Q: The target is a bacterial iron-sulfur cluster assembly accessory protein: MIKLTEDAAKQITAQIKASGTETDPLRIAVTQHASHKGFQYLMGFDKQSDNDSLYDVRGIKIIIHNDLLDIVNGMEVDFVEIDGEENQFIFKNPNDPNYKAATE

The starting nanobody, numbered sequentially along its chain, is: EVQLQASGGGLVQAGGSLRLSCAASRSFFSILNFGWYRQAPGKQRELVASITSYGTTNYPDSVKGRFAISRDNAENTVYLQMNSLKPEDTAVYYCNTKAPFSPEFWGQGTQVTVSS

Predicted starting complex, target first:
Amino acid sequence: MIKLTEDAAKQITAQIKASGTETDPLRIAVTQHASHKGFQYLMGFDKQSDNDSLYDVRGIKIIIHNDLLDIVNGMEVDFVEIDGEENQFIFKNPNDPNYKAATE
Amino acid sequence: EVQLQASGGGLVQAGGSLRLSCAASRSFFSILNFGWYRQAPGKQRELVASITSYGTTNYPDSVKGRFAISRDNAENTVYLQMNSLKPEDTAVYYCNTKAPFSPEFWGQGTQVTVSS
């Protein structure tokens, strides 16, 4: 199913506290790139609907639209520094055509 | 990818009103936060209104009470109602969007000119 690293979960929790956000679940959504294979990822808080599945991951409630479940299965969300920039969320999704586990 | 199109600018006399629109061309509009910014020649871009996915709004003192941001999730559109316009409101107005955990996306600007 979907996983969060400890760093991702800590950042999300901090964001909930900083924004005063209600207890609405975190929506994770995936769309296809218009001109490349691979996916674009969006995250934000939203209300659950009948077409969503709800998960508890490291104490965070996550909703995924039912049509996306196969596309995100096995995905891990991390929060890491990239190329000396500020930390950002990355989506390690084995179902993403552009995702390749590092040869490391 | 999220794409934004700002429109509704134009020439208006002081004391007049304009309504700007920012249409988003993507699904999941409901999780996005939106902002309107403006930039006059030789000045820094400044925020003039913001609205969260929960509908919480914020304004700087320079426009508070005169500008109102709103969103229509069914139309995937954000609006900026500008009332009691002054010549100092003359600027290019931009909309942007953020998801809480994603980078900003910016639209093209629309020119607003307020004549005295």

A: All structures and binding effects here are computed, not measured.

Q: Could Y54F in CDR2, with F101A and S102V in CDR3, give the binder a tighter predicted hold?

A: No, a looser one. Neither the starting design nor this mutant docks convincingly, so contacts cannot explain the difference.

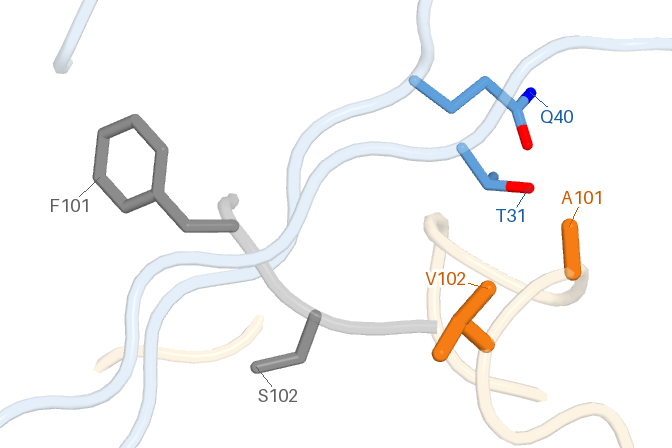
F101A and S102V near target T31 and Q40, with old side chains gray, new ones orange and target residues blue. Dashes in these pictures mark polar contacts in a single prediction; some don't hold up in repeat predictions, and the text doesn't count them.

Q: True or false: F28P in CDR1, with S53R and P100L, would cost predicted binding.

A: False; it gains binding, and a well-defined pose emerges. P28 rests against target R27 and A29. R53 forms a salt bridge with target D24, packs against F45 and hydrogen-bonds to its backbone. L100 contacts target Q15, G44 and F45 and makes a backbone hydrogen bond with M43, which proline, lacking an amide hydrogen, could not donate. The replacements share the credit, and this becomes the parent sequence.

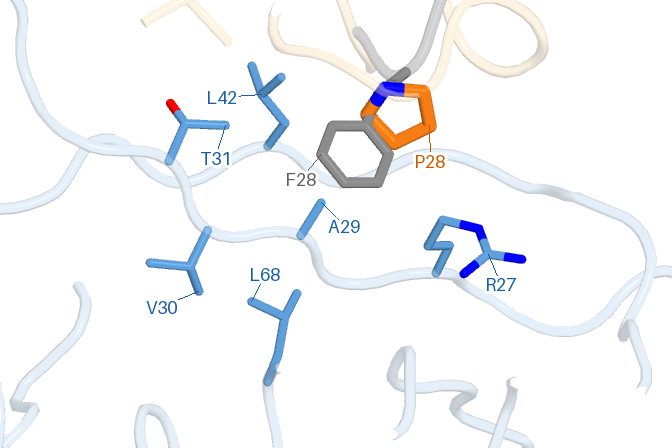
F28P near target R27, A29 and L42.

Q: Is the P28A mutant predicted to bind better or worse than the parent sequence?

A: Far worse, with no reliable pose. Proline's ring lies against target R27 and A29 and restricts the backbone, so alanine probably sacrifices both packing and loop shape.

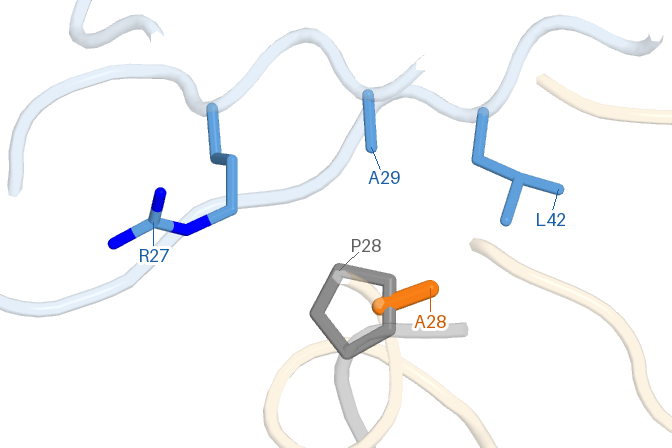
P28A near target R27, A29 and L42.

Q: Is the mutant with I31V and R53Q predicted to be worse at binding?

A: Yes, and its pose is uncertain. In the parent sequence, CDR1's I31 nestles among target R27, L42, M43, G44 and D46. Valine is a carbon smaller, and glutamine lacks the charge that pairs R53 with target D24. Either could be responsible.

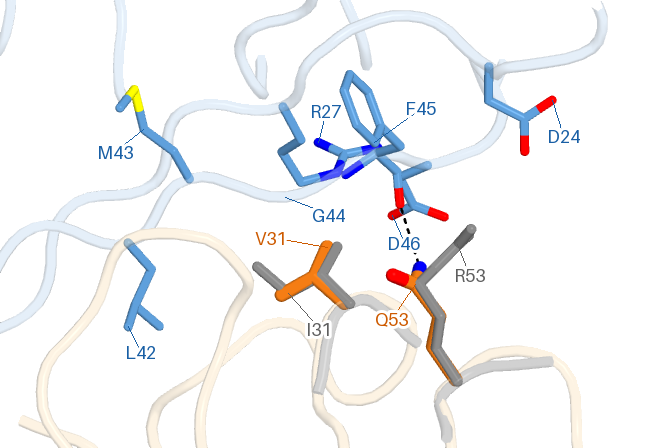
I31V and R53Q near target D24, R27 and F45.

Q: Do P28F and I31L make a weaker binder in the model?

A: Yes, much weaker, without a dependable pose. Phenylalanine returns bulk to the spot beside target R27 and A29, while leucine shifts the branch point at 31. This mutant cannot separate their effects.

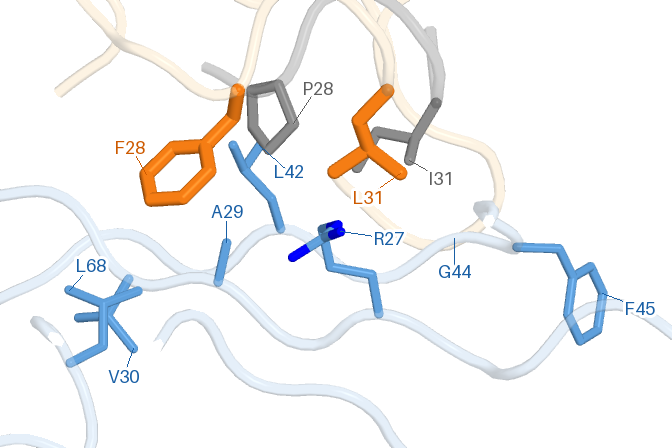
P28F and I31L near target R27, A29 and G44.

Q: Is the binder improved by R26T in CDR1?

A: It appears not; predicted binding worsens. Arginine only grazes target T31, and threonine grazes T31 and L42. Further away, the backbone bond to target M43 passes from binder L100 to F101, and L100 loses target Q15. Position 26 may therefore influence how CDR3 sits.

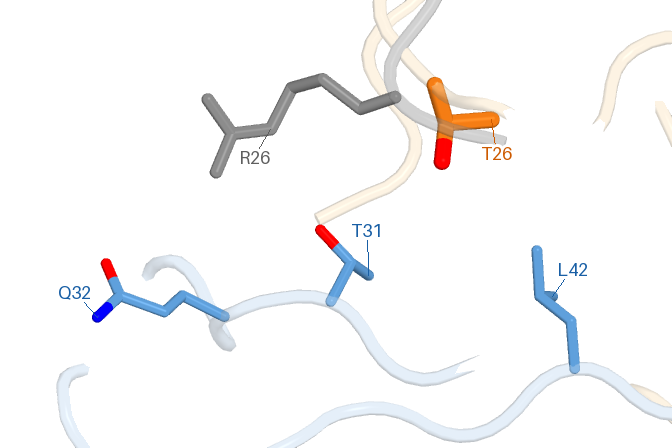
R26T near target T31, Q32 and L42.

Q: Could R26S with I31N tighten the modelled hold?

A: No, it is far looser, with no clear docking. Binder R26 has little direct contact to lose, but asparagine puts a polar amide where isoleucine packs along the target's L42–G44 strand. That is a plausible cause, though serine may contribute.

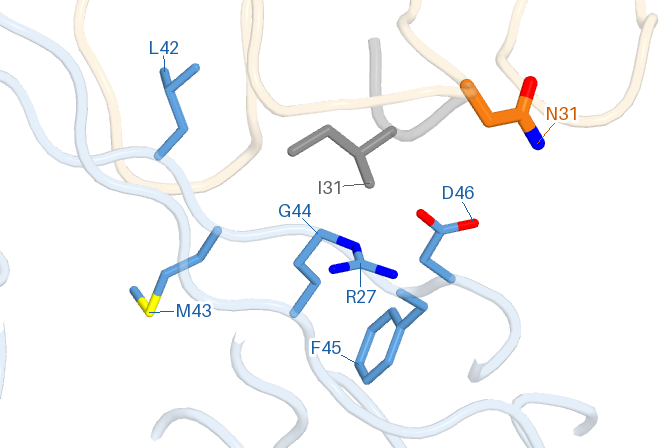
I31N, overlaid on the parent pose near target R27, L42 and G44.

Q: True or false: P28L would cost predicted binding.

A: True, a great deal, and the pose becomes unreliable. With smaller and larger hydrophobic residues both faring badly beside target R27 and A29, proline's particular geometry seems to be what counts.

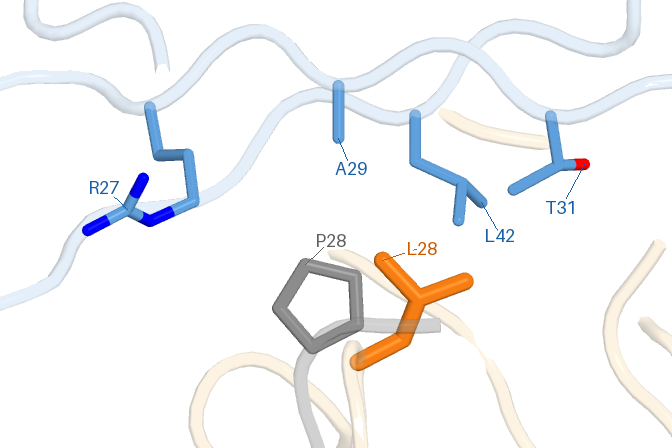
P28L near target R27, A29 and T31.

Q: Do S27N, S30K and Y54S together make predicted binding better or worse?

A: Much worse, leaving no trustworthy pose. Binder S27 merely brushes target L42, but S30 hydrogen-bonds to target D46 and Y54 to E22. Lysine might seem to suit an aspartate, yet could be too long here. No single replacement can be blamed.

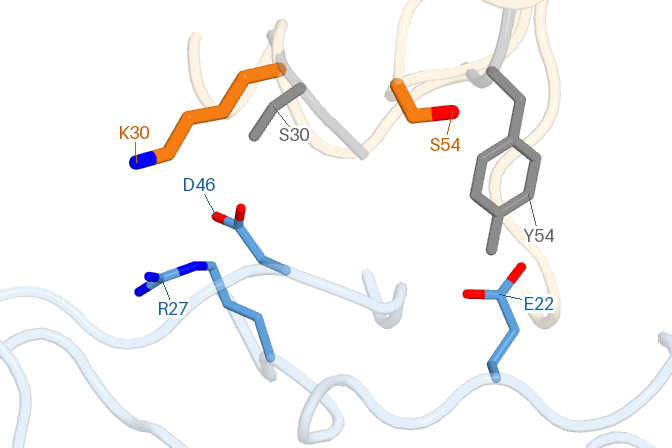
S30K and Y54S near target E22, R27 and D46.

Q: Is the I31Y mutant expected to be worse at binding?

A: Yes, far worse, and it finds no convincing pose. An aromatic ring is probably the wrong size and shape for isoleucine's place between target R27 and G44.

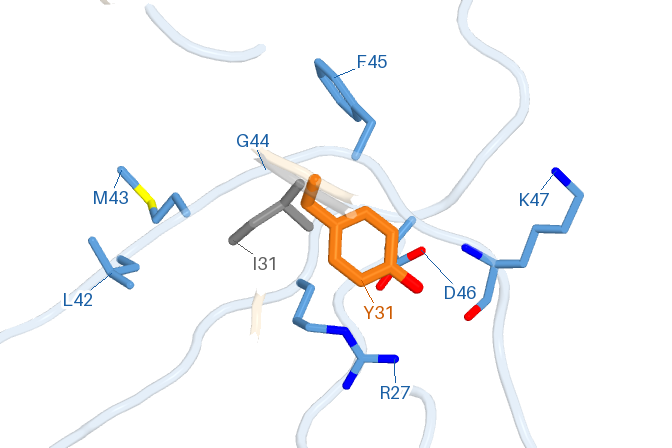
I31Y, overlaid on the parent pose near target R27, G44 and D46.

Q: Do I31P, R53S and S102M weaken computed binding?

A: Yes, greatly, and docking is uncertain. Binder S102 hardly meets target L42, so the likelier causes are proline disturbing the packing at 31 and serine giving up the salt bridge to target D24.

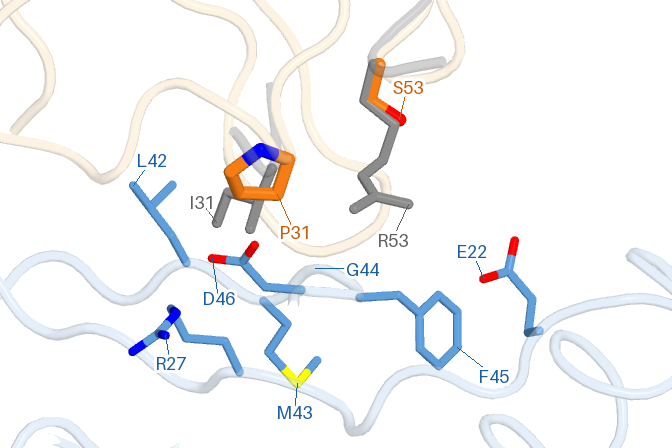
I31P and R53S, overlaid on the parent pose near target E22, R27 and F45.

Q: Is the binder improved by E104T in CDR3?

A: It appears so; predicted binding improves, and this becomes the parent sequence. Neither residue keeps a steady contact with the target, so the interface does not explain the gain.

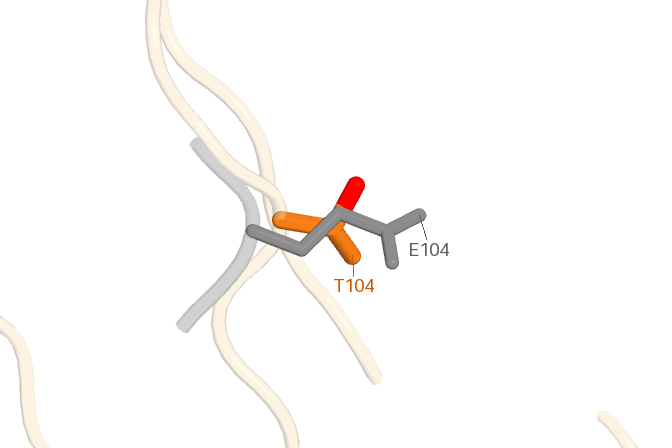
E104T, with no target residue close enough to draw.

Q: Could L100V with F101L give a tighter predicted hold?

A: No, a far looser one. L101 keeps phenylalanine's contacts with target Q15, M43 and F89, adding L26 and a backbone bond to M43. V100, however, loses its own M43 bond and only skims Q15 and F45. Valine may be too short, although the two replacements act together.

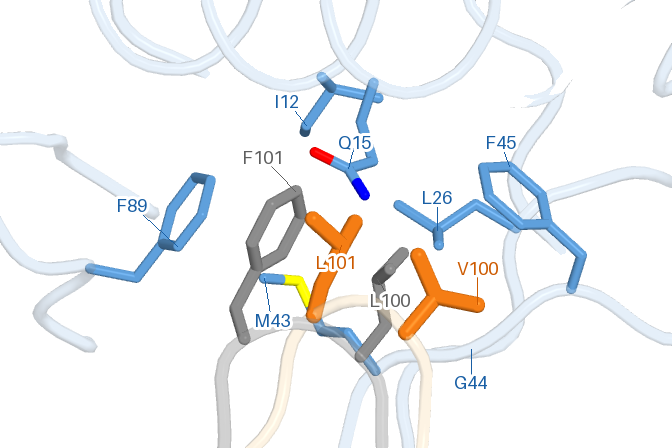
L100V and F101L near target Q15, M43, F45 and F89.

Q: True or false: I31L alone would cost predicted binding.

A: True, heavily, and no firm pose remains. Leucine matches isoleucine in size and hydrophobicity, which suggests that the site by target R27 and G44 is selective for shape.

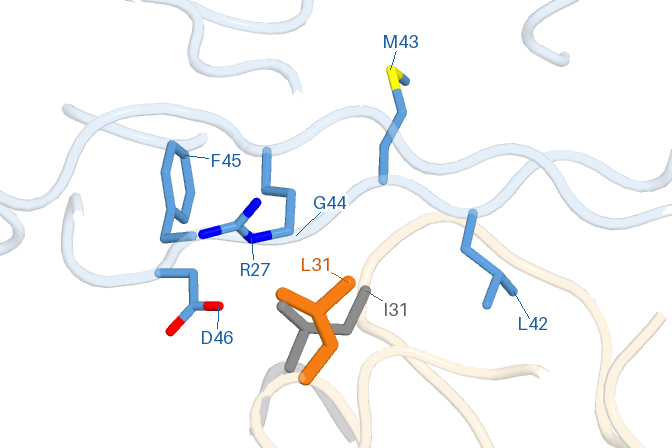
I31L near target R27, G44 and D46.

Q: Is S27V predicted to bind better or worse?

A: Worse. Valine packs against target L42, which serine only brushes, so contacts do not account for the drop. An added hydrophobic contact need not help.

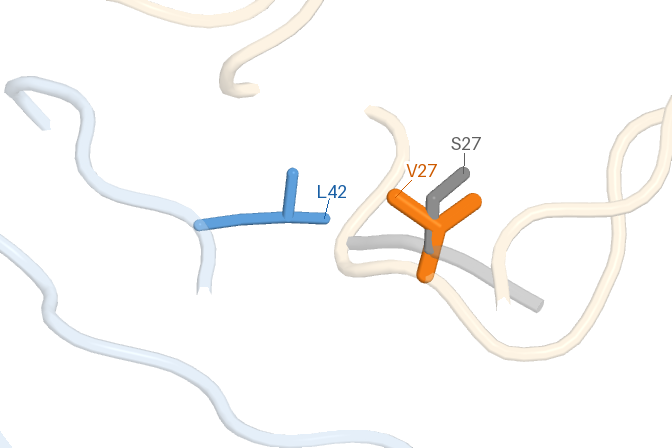
S27V beside target L42.

Q: Is the mutant with Y54K and T56S predicted to be worse at binding?

A: No, it is better, and becomes the parent sequence. K54 only grazes target E22, losing tyrosine's hydrogen bond, and position 56 makes no lasting contact either way. Meanwhile binder R53 trades a salt bridge with target D46 for one with E22. Extra positive charge may suit this acidic loop, but neither replacement is tested alone.

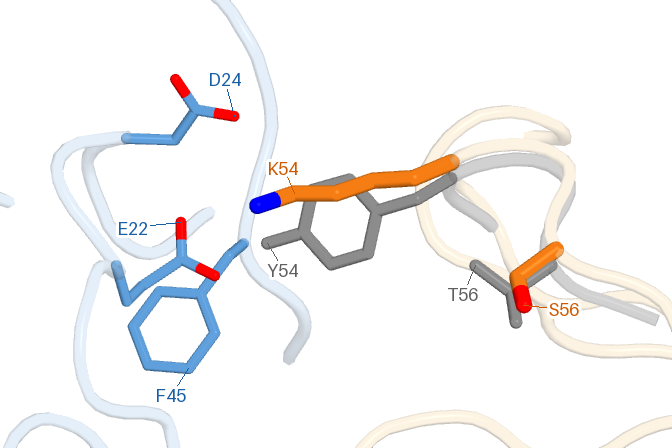
Y54K and T56S near target E22, D24 and F45.

Q: Do R26I and R53K make a weaker binder in the model?

A: Yes, far weaker. I26 gains packing against target L42. K53 keeps the hydrogen bond to target F45 but loses the packing there and the salt bridges to E22 and D24. Binder I31 also slips off target R27 and G44. Arginine's broad, flat tip probably does more than supply charge, though R26I may share the blame.

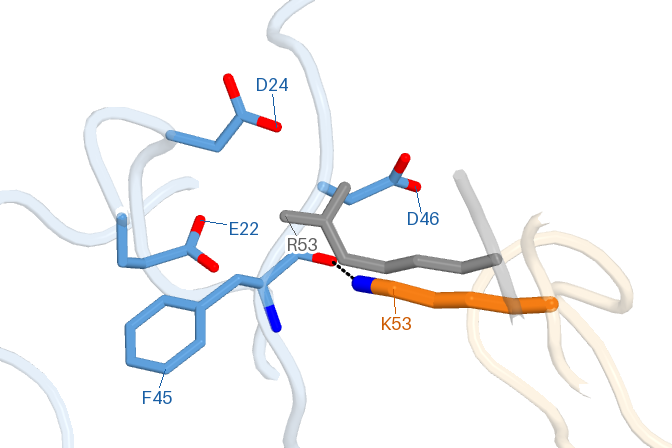
R53K near target E22, D24 and F45.

Q: Is the binder improved by S27P, R53Y and L100Y?

A: It appears not; predicted binding falls sharply. Position 27 stays marginal. Y53 hydrogen-bonds to target D24 but cannot form salt bridges, although binder K54 picks one up with D24. Y100 reaches target S19 while losing G44 and the M43 backbone bond. Binder E1 also loses target Q32 and A34, suggesting that the whole interface shifts.

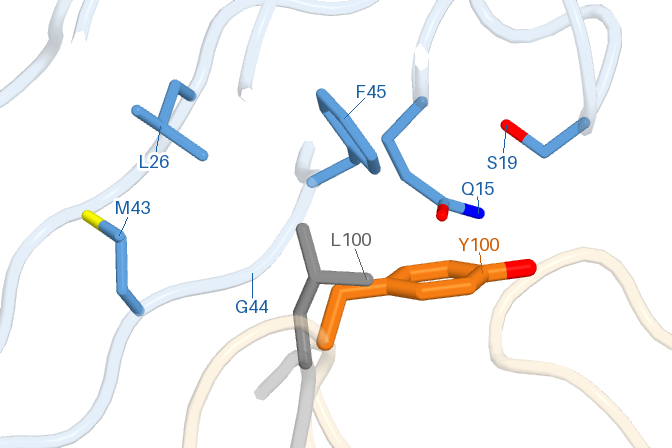
L100Y near target Q15, S19, M43 and F45.

Q: Could R26K with F105L tighten the predicted hold?

A: No, it loosens. K26 grazes target T31 as arginine does. In CDR3, F105 packs against target Q40 and L42, whereas leucine keeps no steady contact, and binder P28 moves from target R27 toward L42. The missing ring is a likely, though not isolated, cause.

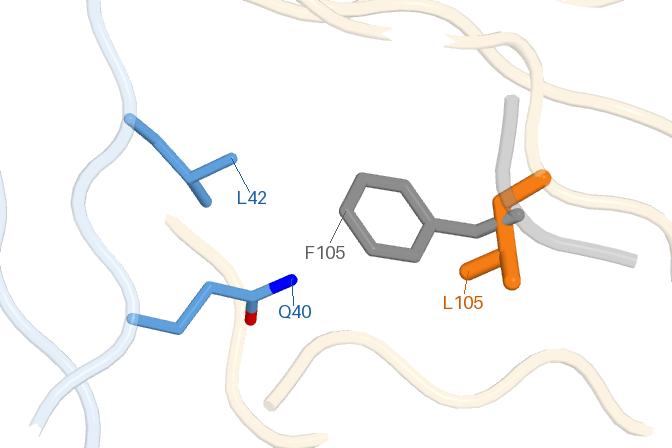
F105L near target Q40 and L42.

Q: Which design comes out best?

A: The one carrying F28P, S53R, Y54K, T56S, P100L and E104T, with a confident pose and far better predicted binding than the start: EVQLQASGGGLVQAGGSLRLSCAASRSPFSILNFGWYRQAPGKQRELVASITRKGSTNYPDSVKGRFAISRDNAENTVYLQMNSLKPEDTAVYYCNTKALFSPTFWGQGTQVTVSS

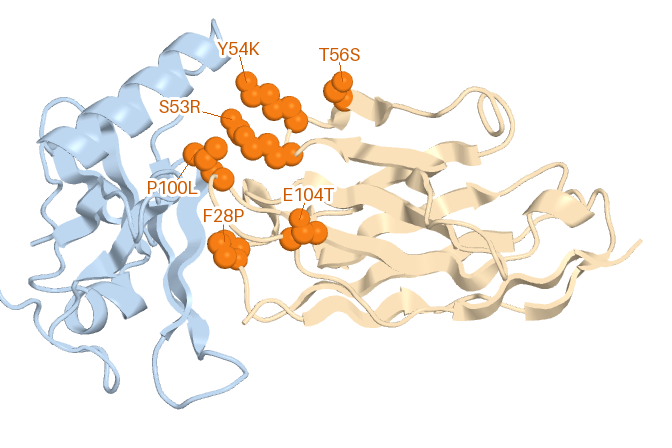
The final complex, with the target pale blue, the binder pale orange and side chains that differ from the start as orange spheres.

Q: What does this target want from a binder?

A: The predictions favor hydrophobic cover along the target's Q40–F45 stretch. Binder L100 and F101 span that strand and the helix bearing Q15, with a backbone bond from L100 to target M43. Binder V2, A99 and F105 cover target L42, and E1 hydrogen-bonds at target T31 and Q32.

In CDR1 they favor exact shapes, proline at 28 and isoleucine at 31, alongside a serine at 30 bonding to target D46. In CDR2 they favor arginine at 53, bridging target E22 and D24 while lying against F45, with K54 and S56 nearby. Threonine is preferred to glutamate at 104, for no evident reason.

They disfavor replacing binder P28 or I31, even conservatively, and also the lone replacements R26T and S27V, despite how little those positions touch. Giving up R53, L100 or F105 also looks unwise, though that evidence comes only from combined replacements.